Designing a minibinder against a bacterial alpha/beta hydrolase-family protein

The starting design is a 67-residue minibinder that rests its second and third helices against the target, a putative bacterial hydrolase or acyltransferase of the alpha/beta superfamily. Every structure and every change in binding described here comes from computation, not experiment.

Target sequence: MVAATNFALLHGGGQGSWVWDDVIGELSASGDCITLDVPGCGRKRERDTSAIEFDDIVAELISDIETSGMRDVVLVGHSQAGMPMSQMVEVAPELFSRLVYVTCSAPPPGTSLLELIGNCRHGEHEDQVGYPLDPKTTSFEERFAVMFCNDMSAPEREAFLAKLGRDMWPASSYMYLDWRYDHLGTVASTYVVCERDMSLPTLWQKRFAETLRVDRVVRIDAGHQVMNTQPEALAAILLAEAQSTEEDHACRV

Starting binder: SALEELREMAEKGFVDNPEAYARYMRLADTMLRQYFFGEGDPLSDEEFDEFVFIDLAIREQMKEARK

Here is the predicted structure of the unmutated complex.
Amino acid sequence: MVAATNFALLHGGGQGSWVWDDVIGELSASGDCITLDVPGCGRKRERDTSAIEFDDIVAELISDIETSGMRDVVLVGHSQAGMPMSQMVEVAPELFSRLVYVTCSAPPPGTSLLELIGNCRHGEHEDQVGYPLDPKTTSFEERFAVMFCNDMSAPEREAFLAKLGRDMWPASSYMYLDWRYDHLGTVASTYVVCERDMSLPTLWQKRFAETLRVDRVVRIDAGHQVMNTQPEALAAILLAEAQSTEEDHACRV
Amino acid sequence: SALEELREMAEKGFVDNPEAYARYMRLADTMLRQYFFGEGDPLSDEEFDEFVFIDLAIREQMKEARK
């Protein structure tokens, strides 16, 4: 019996710990899970985040994991969660046994997340991720429907979109510039590429995986919200990657 | 570390003005909430110019600190 796989699950932008509800049900037979909330999100929605710096976010997330009593943690992040995950490993490398990046962003040093997102359509600027619809002529609701819900049924899309608008990361996370990645070779890592992602096109996911210096890449035929549309498949990937051996690290490309 | 670099920048002047930095963060928060959720009004032209000015000053301080 494998009793000791500990998962910490970190949500992305505009969302909260609530995105993991279906995944933790699938993982519970094989390990313990905690879901984290960035200040201003999920269970922390009522926080005044105006004075919260990016390093404070990192420290608080580490403290939440430590307070849980978990050790040898498999840290799983979605989307912009890739940003604090890198710094969490820098600050507390002994806490984590493995990182799993689920379609995560990783801005180049000196570029803020806001600059990386940009204000254009996908492919219009080589240095900006952009949007699947023209941001100058479409609403945030129209863009979010495509970005997050392209692989959902209409009822699923309506239910998901109704949950948005209540969670926001501190502004400092969008303005931060001092990204560092050179230390990431010290912890085993996997990047999960979501093949139909309309928030982060696969070309950008590949660039981010390289920036994050990942050991392994796994692909899934899903949109951006894979934890909501294919929770069983994602859980299977998470369990498999948590069991990876040193031989898998040696095959890193 | 990033924390040490930010502390050094604050000691050099631009980021040791807590009122200016708090203003910058509130302008950023306002702009981001309007952009992502449609909440509130867009920044005025004066507010946006103020945001850009502070942002550029912070970036210049970070470049000098990395030298």

On binder helix 2, Y21 and Y35 hydrogen-bond to the target's E53 and N119, respectively. The same helix lays Y24, M25, A28, L32, R33, F36 and F37 across a largely nonpolar patch that includes target M168, A171, Y174 and M175. On helix 3, F51 meets target M175, M62 meets target L177, and R59 forms a salt bridge with target E115. Each trial makes one mutation in the best design so far, called the incumbent.

Trial 1. Problem: Does R33->E, on helix 2, make the modelled complex less stable?

Solution: Yes, association is predicted to weaken. Binder R33 lies against M168 in a target loop, whereas the glutamate variant cannot be placed with confidence. A shorter side chain may cover the methionine poorly, and a negative charge may be unwelcome near target D167, but both ideas are inferences. The starting design remains the incumbent.

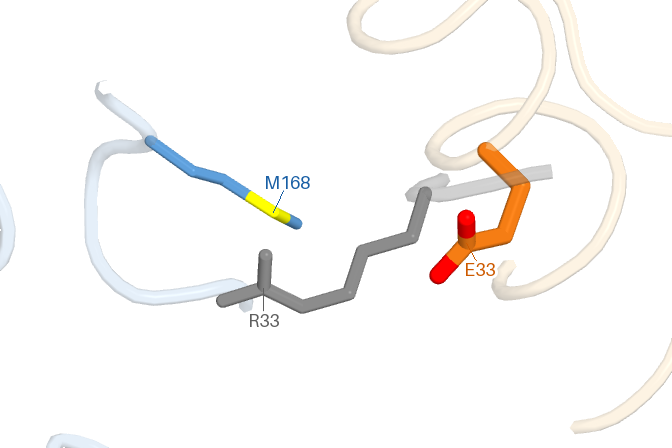
R33->E beside target M168, with the old side chain gray, the new one orange and target residues blue, as in all the close-ups. In every panel, a dashed line is a polar contact in that particular model; the text counts only contacts that most of the models share.

Trial 2. Problem: True or false: relative to the incumbent, F36->Y on helix 2 would favor binding.

Solution: False; it is predicted to disfavor binding. Binder F36 packs against target Y174, and with tyrosine no reliable pose emerges. The added hydroxyl needs room and a hydrogen-bond partner, which this mostly hydrophobic spot may not supply. F36 stays.

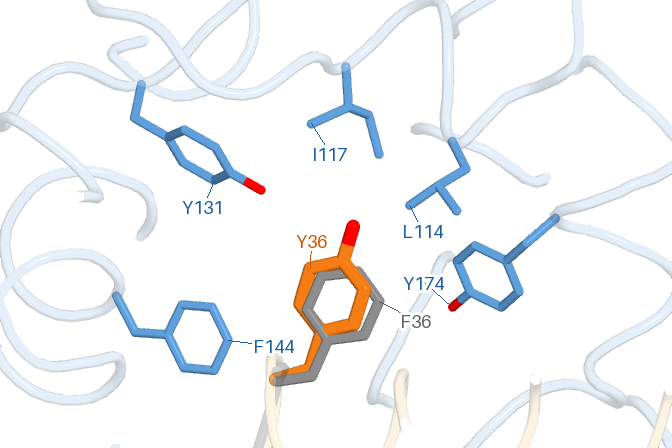
F36->Y among target L114, I117, Y131, F144 and Y174.

Trial 3. Problem: Predict the direction in which F37->L, on helix 2, shifts affinity.

Solution: Upward; computed affinity rises. The phenylalanine touches target G165 and M168, while leucine settles along R166, D167 and M168 of the same loop. Elsewhere, binder R66 gains a salt bridge to target D178. A smaller hydrophobic group plausibly follows this loop more closely than a flat ring does. The L37 design becomes the incumbent.

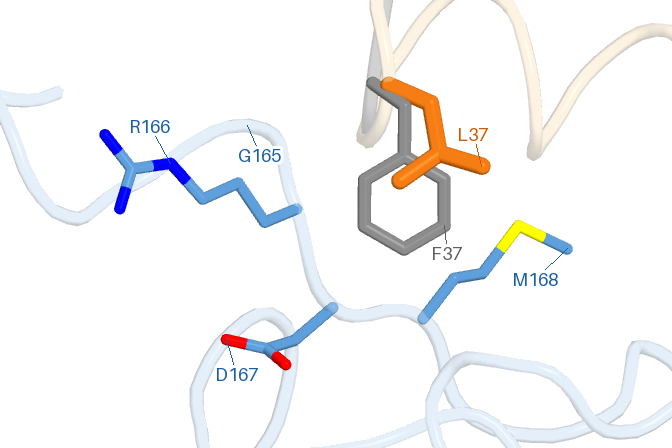
F37->L with target G165, R166, D167 and M168, the old binder overlaid on the new pose.

Trial 4. Problem: Does F48->R, on helix 3, make the binder stick better?

Solution: No, predicted binding stays roughly where it was. Neither side chain keeps a steady hold on the target, which probably explains why so drastic a change of chemistry is tolerated. The bridge from binder R66 to target D178 disappears at no evident cost. The mutation is not kept.

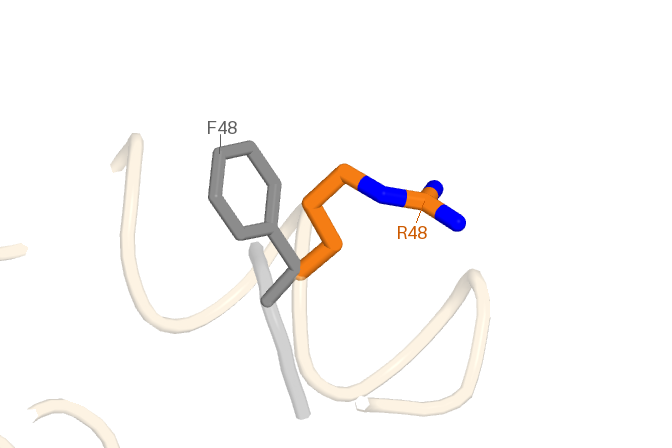
F48->R, with no target residue near enough to draw.

Trial 5. Problem: Does M25->N, on helix 2, destabilize the association?

Solution: No, modelled stability is about the same. Methionine covers A171, S172 and M175 on a target helix, while the shorter, polar asparagine only grazes M175. Meanwhile binder Y35 trades target F140 for R143, and binder F36 picks up target G13. These adjustments may offset the lost packing. The incumbent keeps M25.

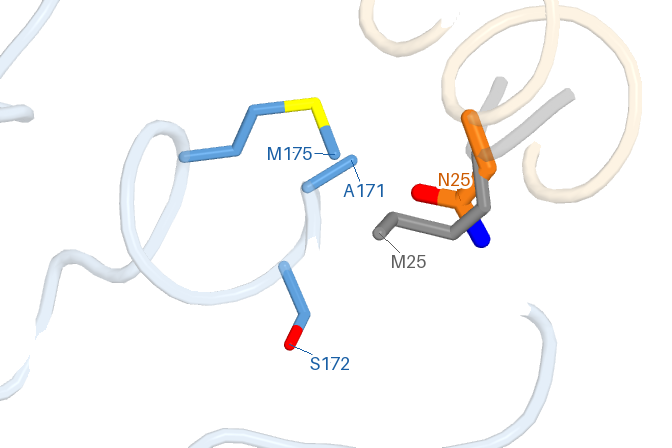
M25->N opposite target A171, S172 and M175.

Trial 6. Problem: True or false: D55->Y, on helix 3, would favor binding.

Solution: True, according to the prediction. Aspartate has no lasting contact with the target. Tyrosine reaches across to pack against target S112, E115 and L177, and hydrogen-bonds to S112 and E115. A ring tipped with a hydroxyl seems well suited to this mixed polar and nonpolar surface, and removing a negative charge near E115 may also help. Y55 joins L37 in the incumbent.

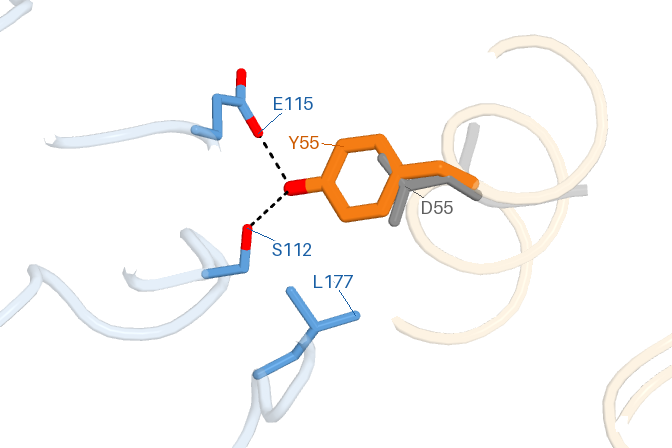
D55->Y with target S112, E115 and L177.

Trial 7. Problem: Which way does R59->Q, on helix 3, move affinity?

Solution: Downward; predicted affinity drops sharply. Arginine pairs its charge with target E115 and leans on target L177. Glutamine, neutral and shorter, merely brushes those residues and G110. Binder Y21 also loses its hold on target E53, and binder R66 its bridge to target D178, suggesting that R59 helps seat the whole binder. It is retained.

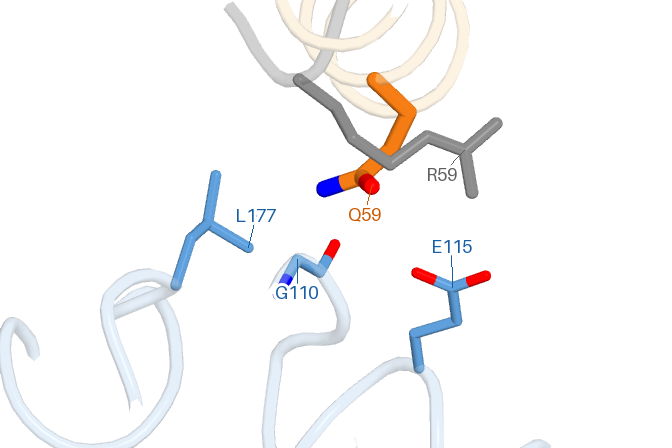
R59->Q near target G110, E115 and L177.

Trial 8. Problem: Would the binder hold on better with I58->V, on helix 3?

Solution: No, predicted binding becomes much worse. Isoleucine makes only glancing contact with target L177, and valine makes no consistent contact. Yet the pose shifts: binder M25, Y35 and F36 lose target A171, F144 and G14, respectively, while binder L56 gains target E115. So faint a direct contact hardly explains the loss; I58 may instead support the arrangement of the binder's helices. The mutation is dropped.

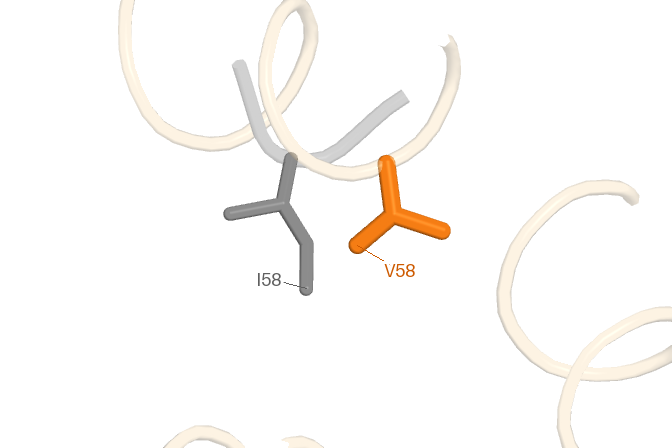
I58->V with the old binder overlaid on the new pose and no target residue within drawing distance.

Trial 9. Problem: Does I58->L make the association less stable?

Solution: Yes, the computed association weakens, though less than with valine. Leucine also lets go of target L177, and the neighboring binder R59 stops packing there too. Because leucine matches isoleucine in size, and valine shares its branching near the backbone, this position appears to need both features together. I58 stays.

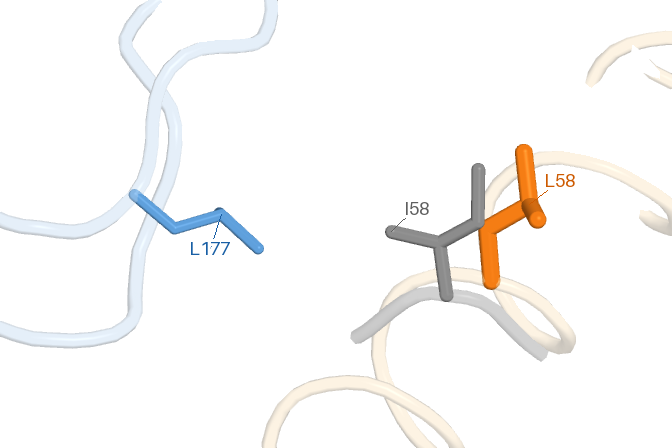
I58->L beside target L177.

Trial 10. Problem: True or false: D29->W, on helix 2, would favor binding.

Solution: False; it is predicted to disfavor binding strongly. Aspartate only skims target M168 and A171, whereas tryptophan packs against both, and binder F36 gains target G13. However, binder Y21 loses its hydrogen bond and packing with target E53. The bulky, rigid ring may make its local contacts at the expense of the fit farther along the helix. The incumbent is unchanged.

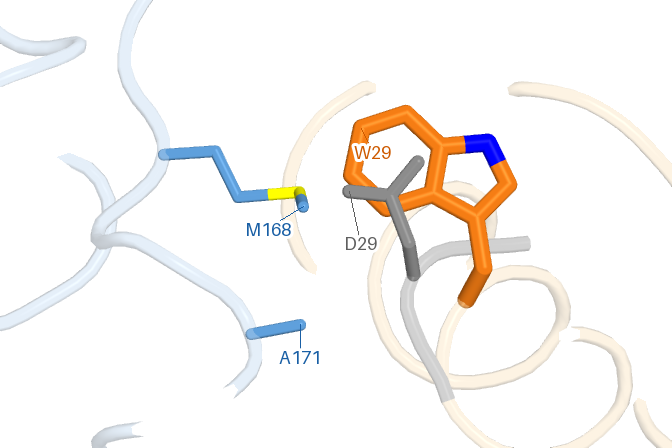
D29->W facing target M168 and A171.

Trial 11. Problem: Predict how D29->M shifts affinity.

Solution: Upward; affinity is expected to rise. Methionine replaces the aspartate's faint contacts with packing against target M168, P170 and A171. Other contacts rearrange: binder F36 moves from target G14 and Y174 to F140, binder L37 gains target G165, binder D45 gains target P135, and binder Y35 leaves target F144. A slim, flexible hydrophobic chain can presumably adapt to this patch in a way tryptophan cannot. M29 is carried forward with L37 and Y55.

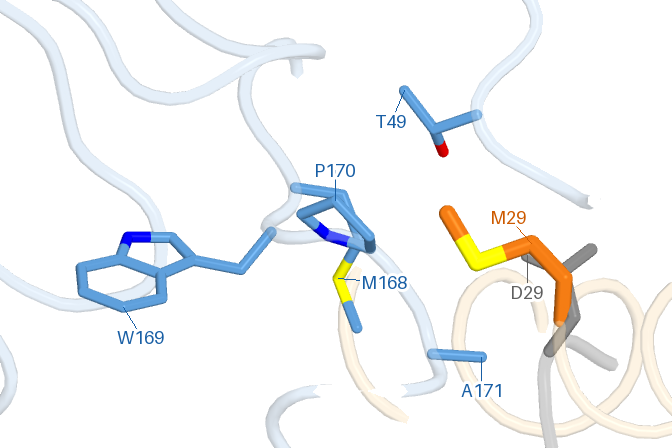
D29->M with target T49, M168, W169, P170 and A171.

Trial 12. Problem: Does M29->E help the binder stick to the target?

Solution: No, modelled binding gets far worse. Glutamate keeps only target A171, giving up M168 and P170. The pose moves, and the contacts that binder F36, L37 and D45 gained in the previous trial vanish. Glutamate is nearly as long as methionine, so the likely problem is a charge against a nonpolar surface, consistent with methionine also outperforming aspartate. M29 remains.

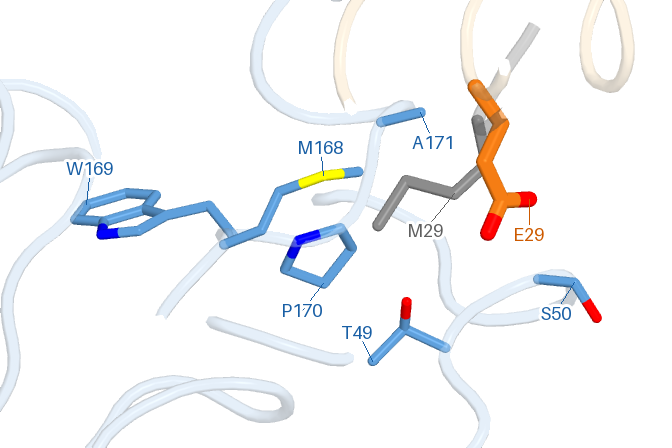
M29->E with target T49, S50, M168, W169, P170 and A171.

Trial 13. Problem: Is the complex less stable with R59->L, on helix 3?

Solution: Yes, it is predicted to be much less stable. Arginine bridges to target E115 and packs against target L177; the leucine variant has no dependable pose. Leucine might in principle suit L177, but it cannot pair with a carboxylate. With glutamine also faring badly, the inference is that this site needs arginine's positive charge, its reach, or both. R59 is kept.

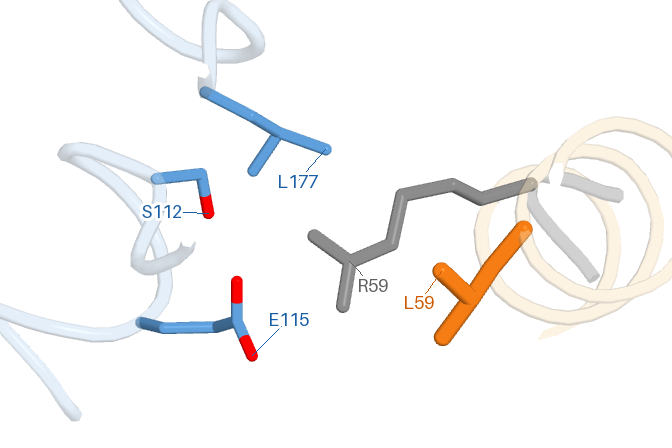
R59->L near target S112, E115 and L177, the variant overlaid on the earlier design's pose.

Trial 14. Problem: True or false: F51->W, on helix 3, would favor binding.

Solution: False; the prediction turns heavily against it. In the incumbent, F51 lightly touches L114 on a target helix. Tryptophan packs more fully against L114, and binder V52 joins it. These added contacts do not explain the outcome, although the larger ring could strain the surrounding packing. F51 stays.

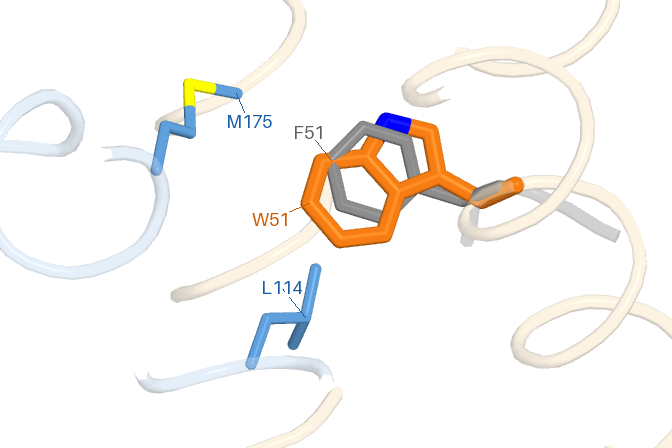
F51->W next to target L114 and M175.

Trial 15. Problem: In which direction does R26->Y, on helix 2, shift affinity?

Solution: Downward; computed affinity falls steeply. Arginine just reaches S50 in a target loop, while tyrosine finds no steady partner and the binder changes position. Binder M29 gains target S172 and M175, and binder L32 also gains M175, but binder Y21 loses target E53 and binder M25 loses target A171. A flexible, positive side chain may help align this end of the helix, though its slight contact leaves the cause uncertain. R26 is retained.

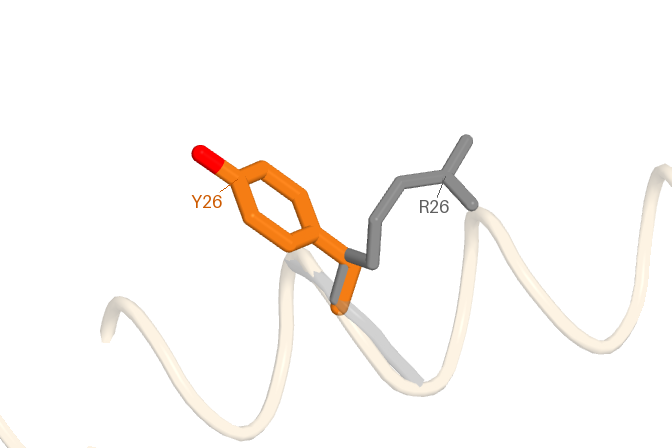
R26->Y with the old binder overlaid on the new pose and no target residue close enough to show.

Trial 16. Problem: Does F36->L, on helix 2, give a binder that sticks better?

Solution: No, it is predicted to bind much worse. Binder F36 now sits against target F140 and M168, and with leucine the binder cannot be positioned confidently. Leucine is hydrophobic but smaller and not flat. Together with the tyrosine result, this suggests a site that prefers an aromatic ring without a polar tip. The incumbent keeps F36.

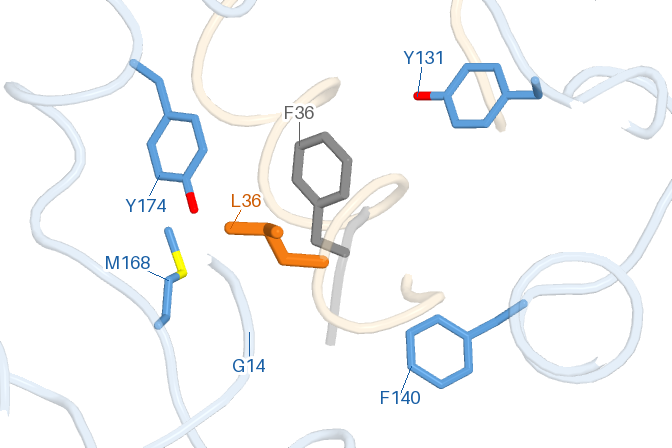
F36->L among target G14, Y131, F140, M168 and Y174.

Trial 17. Problem: Does D45->T, on helix 3, make the association less stable?

Solution: No, the modelled association becomes more stable. Aspartate hydrogen-bonds to target N119 and rests against target P135. Threonine instead hydrogen-bonds to the backbone of P135. Its hydroxyl can donate to a backbone carbonyl, which a charged aspartate cannot do, and this may account for the gain. T45 enters the incumbent.

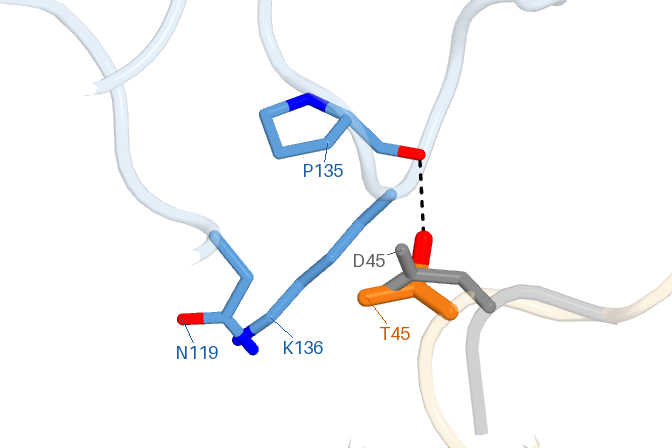
D45->T with target N119, P135 and K136.

The best design overall combines F37->L, D55->Y, D29->M and D45->T. It is predicted to bind far better than the starting design, and its interface is modelled with confidence.

Final binder: SALEELREMAEKGFVDNPEAYARYMRLAMTMLRQYFLGEGDPLSTEEFDEFVFIYLAIREQMKEARK

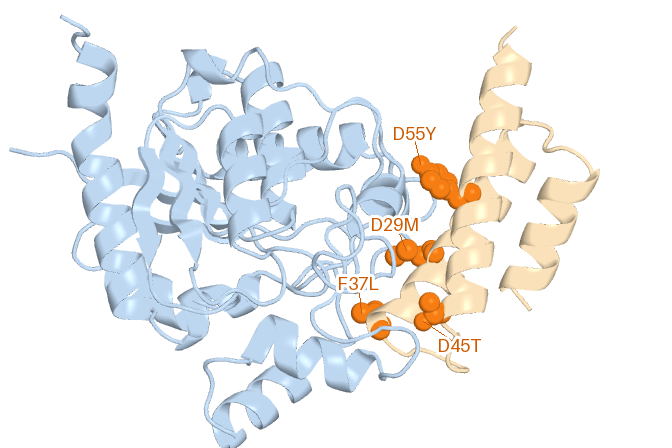
The whole final complex, with the target pale blue, the binder pale orange and side chains that differ from the start shown as orange spheres.

The predictions favor a binder whose helix 2 covers the patch around target M168 with hydrophobic side chains of well-matched size. That means flexible methionine at 29 for target M168, P170 and A171, phenylalanine at 36 against target F140 and M168, and leucine at 37 along the loop. Binder L32 and R33 also cover M168. At the margins, binder Y21 hydrogen-bonds to target E53, a contact missing from several of the poorest variants, and binder Y35 hydrogen-bonds to target R143.

On helix 3, they favor arginine at 59 to pair with target E115, and threonine at 45 for the backbone of target P135, with binder D49 now meeting target N119. They also favor tyrosine at 55, which in the final model packs against target S112, L114 and M175 and hydrogen-bonds to the M175 backbone. Positions 25 and 48 each tolerate the polar replacement tried, whereas I58 and R26 are best kept despite their light contacts.

The predictions argue against acidic side chains at 29 and 33, tryptophan at 29 or 51, tyrosine or leucine at 36, and neutral replacements for R59. Extra local contact appears to pay only when the rest of the binder still fits.